Target, the bacterial CRISPR protein Csm2: MRRMQESYGLPHHSRFTRSEEMTMGKQQNYHPRNNQNTQDVEVLFDPSKPKSELLDTIAEEQAKVLGKINSNQLRRFFSDIKNLYRRLESRSQGKDPEIRRKVYQNEIEPLFKMVRSKASYAMRKGGQGQAPREFCTFLQEAIKRVPPSNVEAFELFTLHFEAVVGFLYGKGKVSK

Starting binder, a 78-residue minibinder: MSEEELEELRKKLKEIMERIAKELGRDSSHLDKYVKNMTPEEVEFYLDLARFLYRYFRGRKDKSPLNQFFDFILEYFE

Modelled complex:
Amino acid sequence: MRRMQESYGLPHHSRFTRSEEMTMGKQQNYHPRNNQNTQDVEVLFDPSKPKSELLDTIAEEQAKVLGKINSNQLRRFFSDIKNLYRRLESRSQGKDPEIRRKVYQNEIEPLFKMVRSKASYAMRKGGQGQAPREFCTFLQEAIKRVPPSNVEAFELFTLHFEAVVGFLYGKGKVSK
Amino acid sequence: MSEEELEELRKKLKEIMERIAKELGRDSSHLDKYVKNMTPEEVEFYLDLARFLYRYFRGRKDKSPLNQFFDFILEYFE
């Protein structure tokens, strides 16, 4: 049995002020092609933001703009990230912060970047088991925002990602 | 994972789901059935998630996030 320490901070939820929504306008000529690209979903993860916001309002807003996702696909990405965090803990627990940083840099960070590639591959069109573009774009960009060798930002990302997953369930966006 | 470890995780998941049910005013008398239908990987995942959801949403006026999660578990693992 493995479980994370009961050290999660309780979310500090102040007030939800407003939300934004995009609507489809009238098309021009070639219907599916406008100026869309891999960043059509707004990615809100920012490791410089307070942890309480990353776990609360920012995570909730992130989940709000994501589409539905299959529970098995979501669980796989969640497990990939949680296993990296668990490995960091196992390899560095009880050791000084410099050892923890080196474990992250040498052992975890390369695998973390591979999750980014995995998300890019999973959104490929035409494949059975294709993951939603919005989710995969979110994951790729959020991982990219973790600065090199910054184990603290990796930890913030891990907690933020768990919160986003929780909000996806809480908003009814996870399907069988 | 050993059978003892899995059963301990199932017990913990049942306990947190019972707390969620209490928060929602919902019946929890048959949760063993749903938890037993989970694979070991699902038990680990939903335990982590349920703990997060309970801690984040307990005491809040809007209960729909906890209700949606509870409904998902009942529907998916029926």

The binder's third and fourth helices lie against a mostly helical site. It includes the target's stretch from E162 to V174, its F78, and its charged D56, R75, R86 and K176. Every structure and every effect on binding here is computed, not measured. Changes are always to the binder, and each mutant is compared with the current lead, initially the starting design.

Q: F45 rests against the target's R75, F78 and Y169, and D48 forms a salt bridge with its R86. Sort F45→S/D48→S by prediction: stronger binder, weaker binder, or no change.

A: A much weaker predicted binder, with no reliable pose. Serine offers neither a broad ring nor a charge, and either loss could be responsible.

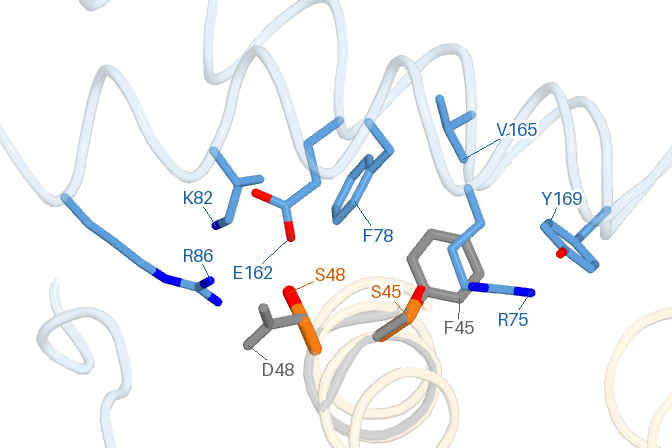
F45→S/D48→S overlaid on the earlier pose near target R75, F78, R86 and Y169, with old side chains gray, new ones orange and target residues blue. Dashes in these pictures mark polar contacts in a single prediction; only those that persist from model to model count as bonds in the text.

Q: E42 lies against target R75, beside F45. May I ask whether E42→D/F45→H is bad news for binding?

A: Yes, very bad news in the prediction, and the binder cannot be placed reliably. Histidine keeps a ring but is more polar, which may suit the aromatic patch poorly.

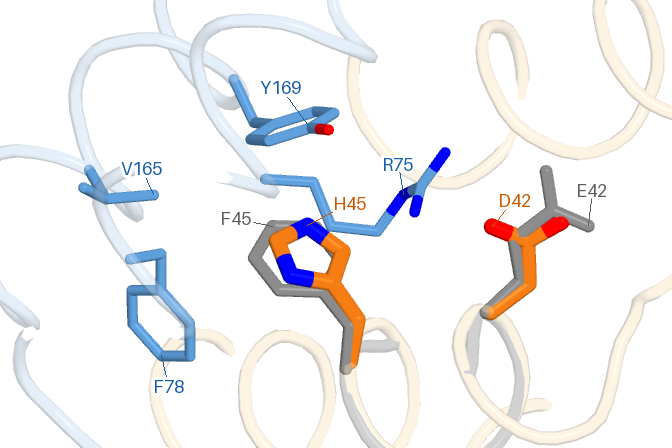
E42→D/F45→H overlaid on the earlier pose near target R75, F78 and Y169.

Q: L53 sits on target G166, and E75 makes a backbone hydrogen bond with target K176. Determine whether binding rises after L53→F/E75→T.

A: Yes, predicted binding rises sharply, and this mutant becomes the current lead. The pose shifts: F53 covers target G166 and F167, T75 has no lasting contact, and binder Y76 takes up a backbone hydrogen bond with K176. Glycine leaves room that a ring plausibly fills, though the two changes are not tested apart.

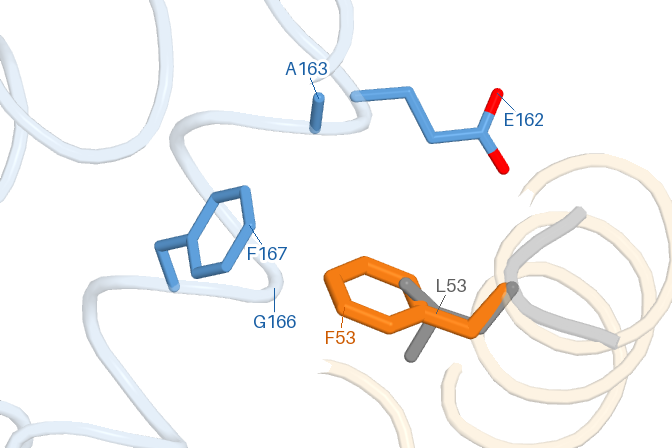
L53→F near target G166 and F167, with the old binder overlaid on the new pose.

Q: K36 has no lasting target contact, while F52 touches the target's L55, L159, E162 and A163. Would K36→D/F52→W bind weaker than the current lead, or stronger?

A: Much stronger, the model predicts, so both changes are carried forward. W52 spans target E162, A163, G166 and F167. The pose shifts again, moving binder F53 off F167 and onto Y169 and G170. Tryptophan's larger face probably suits the small residues beneath it, although D36, still out of contact, could contribute indirectly.

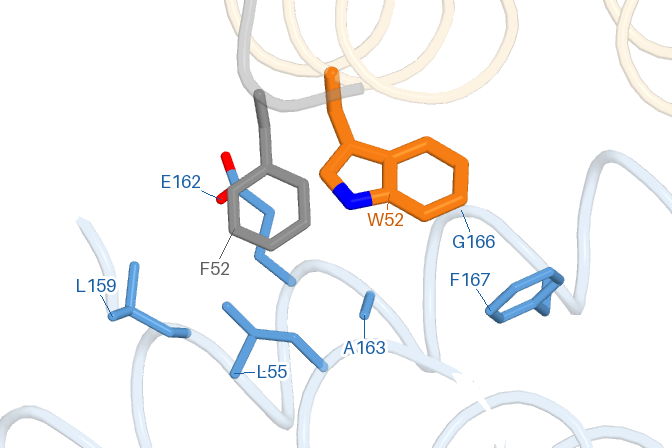
F52→W among target L55, L159, E162, A163, G166 and F167.

Q: Neither E44 nor G59 holds a contact with the target. Where does E44→V/G59→K belong: stronger, weaker, or no change?

A: Essentially no predicted change, so the current lead stays. V44 only grazes target R86 and K59 makes no lasting contact, as befits peripheral positions.

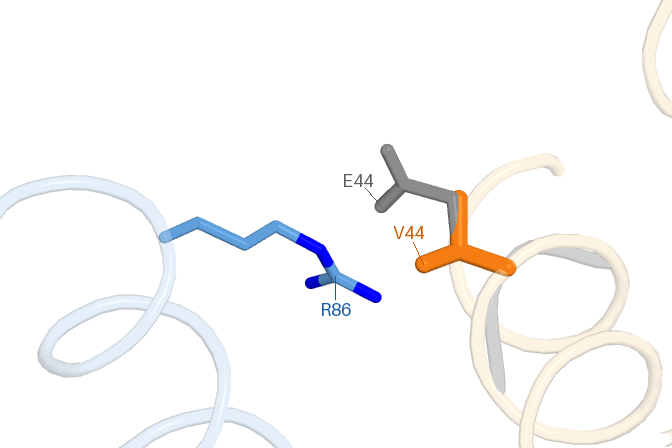
E44→V beside target R86.

Q: E42 leans on target R75, and L49 on target Y169. Is E42→Q/L49→E bad news, if you don't mind my asking?

A: Yes, predicted binding drops steeply and no dependable pose emerges. Glutamate at 49 would put a charge in largely nonpolar surroundings, while Q42 gives up a charge that complements arginine.

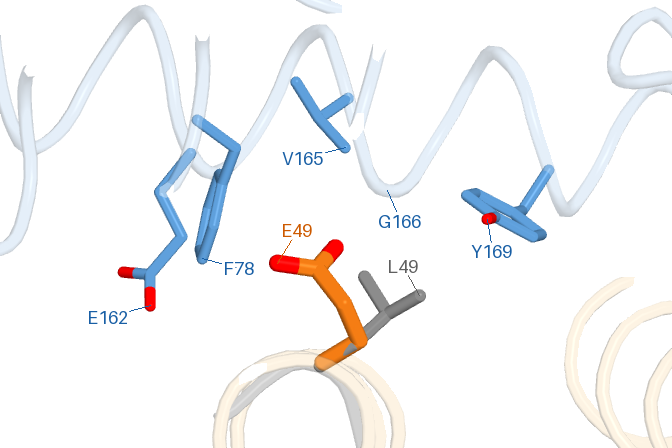
L49→E overlaid on the earlier pose near target F78, V165 and Y169.

Q: F72 packs against the target's Y169 and V174. Does binding rise when it changes along with E42, the neighbor of target R75, in E42→R/F72→Y?

A: No, it falls in the prediction. Y72 keeps both contacts and adds target K176, and R42 hydrogen-bonds to target N72. But R42 also brings positive charge close to R75, and that repulsion may outweigh the gains.

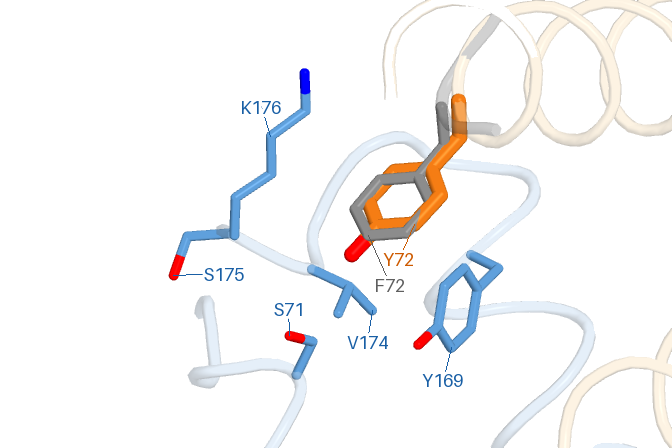
F72→Y near target Y169, V174 and K176.

Q: F45 now touches target R75, F78, V165 and Y169, while F53 covers target G166, Y169 and G170. Would F45→Q/F53→Y bind weaker or stronger?

A: Far weaker, by prediction, with no trustworthy pose. Every polar replacement for F45 has come in a mutant that fares badly, suggesting a need for its nonpolar ring. Tyrosine's added hydroxyl may also fit poorly at 53.

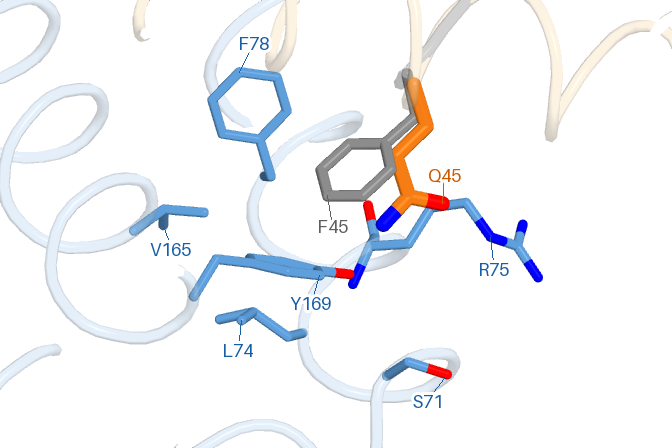
F45→Q overlaid on the earlier pose near target R75, F78, V165 and Y169.

Q: Q68 lies over target G170 and G172, and Y76 against target K176. Sort Q68→D/Y76→E: stronger, weaker, or no change.

A: A much weaker predicted binder. E76 gains a salt bridge with K176, but the shorter D68 hardly reaches G170. An exposed charge pair may not repay the lost packing.

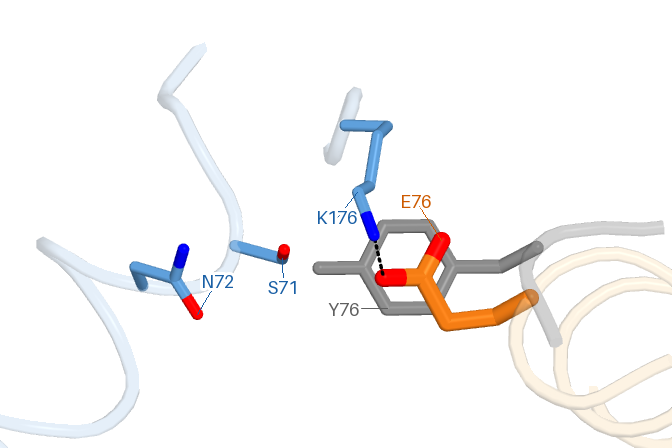
Y76→E near target S71, N72 and K176.

Q: E41 only brushes target R75, and R55 only brushes target E162. May I ask whether E41→K/R55→G is bad news?

A: Yes, the predicted loss is large. K41 still brushes R75, G55 has no lasting contact, and binder E42 loses its contact with R75. Such small differences hardly explain the result. Lost charge complementarity, or glycine loosening the helix, might.

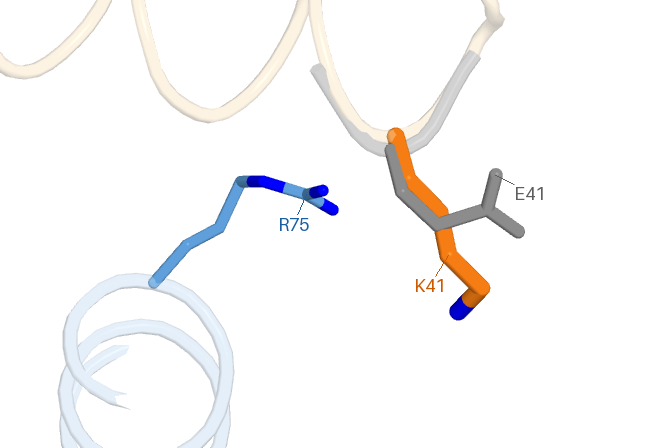
E41→K beside target R75.

Q: D48 touches target F78 and K82 and pairs with R86, while W52 covers the patch around target A163. Determine whether binding rises after D48→E/W52→D.

A: No, predicted binding falls sharply, leaving no credible pose. D48→E keeps its charge, so the likelier cause is trading a broad ring for a small acid near target E162.

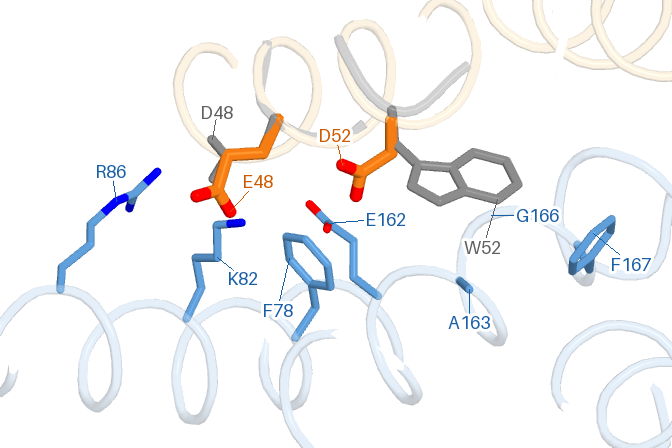
D48→E/W52→D overlaid on the earlier pose near target R86, E162, A163 and F167.

Q: E41 sits at the fringe of target R75, and F72 on target Y169 and V174. Would E41→V/F72→L bind weaker or stronger?

A: Much weaker, the model expects, and the pose is uncertain. Leucine is hydrophobic but lacks a flat ring, which may matter here, as may the charge lost at 41.

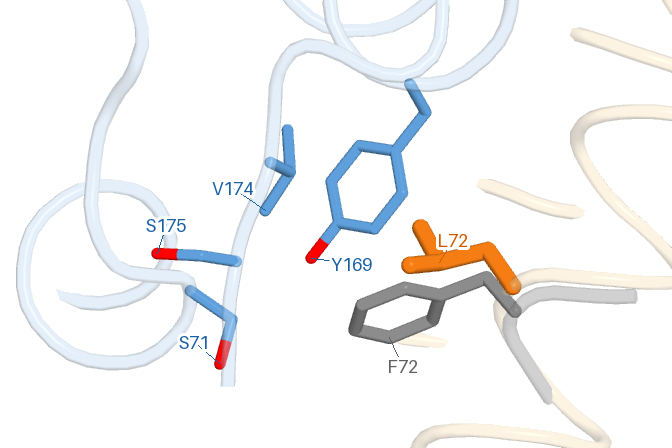
F72→L overlaid on the earlier pose near target Y169 and V174.

Q: F72 bridges target Y169 and V174, and Y76 meets target K176. Which bin suits F72→M/Y76→Q: stronger, weaker, or no change?

A: Weaker, by a wide predicted margin. Q76 still meets K176, but M72 no longer reaches V174. Binder Y46 also loses its hydrogen bond and packing with Y169, and E42 loses R75. The two rings may help seat the whole interface.

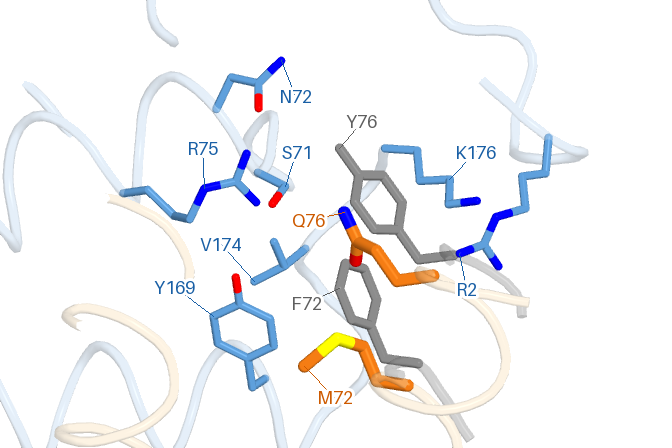
F72→M/Y76→Q near target Y169, V174 and K176.

Q: E42 contacts target R75, and P65 contacts target G170. Might I ask whether E42→D/P65→A is bad news?

A: No, neither good nor bad in the prediction, and the current lead stays. D42 forms a salt bridge with R75, A65 still meets G170, and binder R55 pairs with target E162. Aspartate seems tolerated, which points toward histidine as the trouble in the earlier E42→D/F45→H.

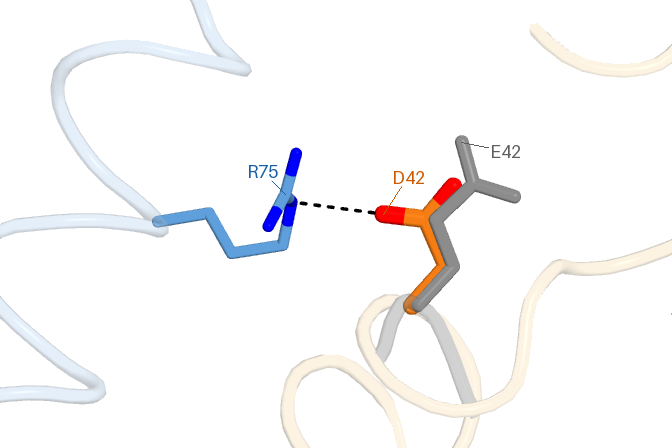
E42→D beside target R75.

Q: L49 rests on target Y169, and P65 on target G170. Does binding rise after L49→V/P65→T?

A: No, predicted binding falls. T65 keeps its contact, but V49 only skims target V165 and Y169. Valine is probably too short, and both new residues are branched near the backbone, which helices tend to disfavor.

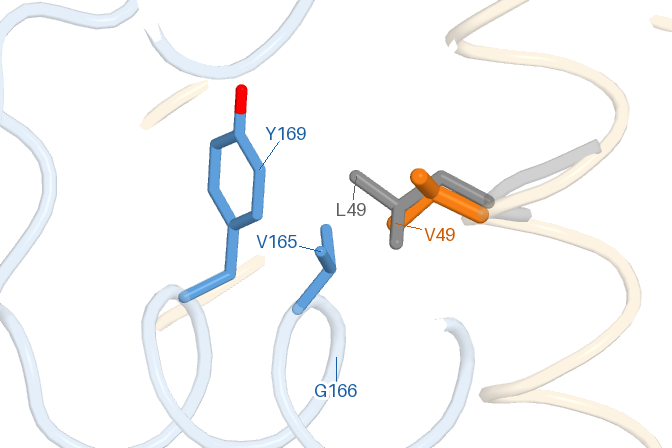
L49→V near target V165, G166 and Y169.

Q: E41 grazes target R75, and L49 meets target Y169. Would E41→R/L49→M bind weaker or stronger?

A: Far weaker, according to the model, which finds no reliable pose. Arginine may repel R75, and flexible methionine may fit less snugly than leucine. The pairing leaves the cause open.

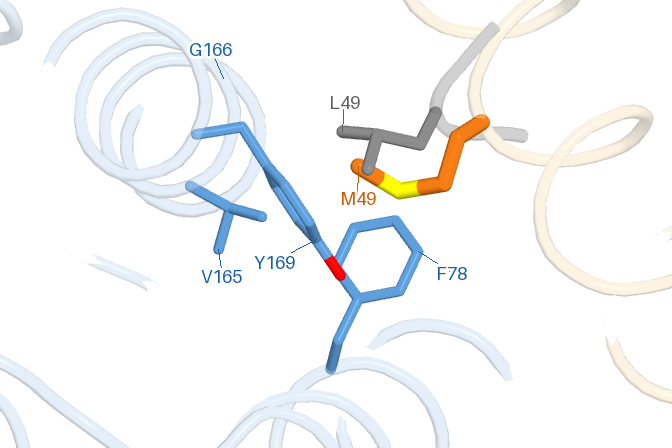
L49→M overlaid on the earlier pose near target F78, V165 and Y169.

The best design carries K36→D/F52→W/L53→F/E75→T and is predicted to bind far better than the start, with a confidently modelled interface.

Its sequence: MSEEELEELRKKLKEIMERIAKELGRDSSHLDKYVDNMTPEEVEFYLDLARWFYRYFRGRKDKSPLNQFFDFILTYFE

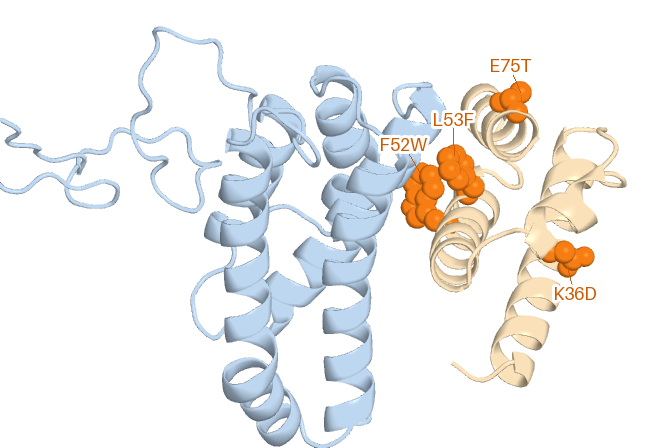
The final complex, with the target pale blue, the binder pale orange and side chains that differ from the start as orange spheres.

Since the changes come in pairs, lessons about single positions are inferences. The predictions favor large aromatics at binder positions 52 and 53, lying over the target's A163, G166 and G170. They also favor surrounding target Y169 with the binder's F45, Y46, L49 and F72, and keeping Q68 and Y76 against the target's tail. Binder Y56 hydrogen-bonds to target D56 but is never varied.

At the rim, the predictions favor acids at binder positions 41, 42 and 48, facing target R75 and R86. They disfavor positive charge near R75, polar residues at 45, 49 or 52, and loss of the ring at 72 or 76. New salt bridges alone bring no predicted gain in these mutants.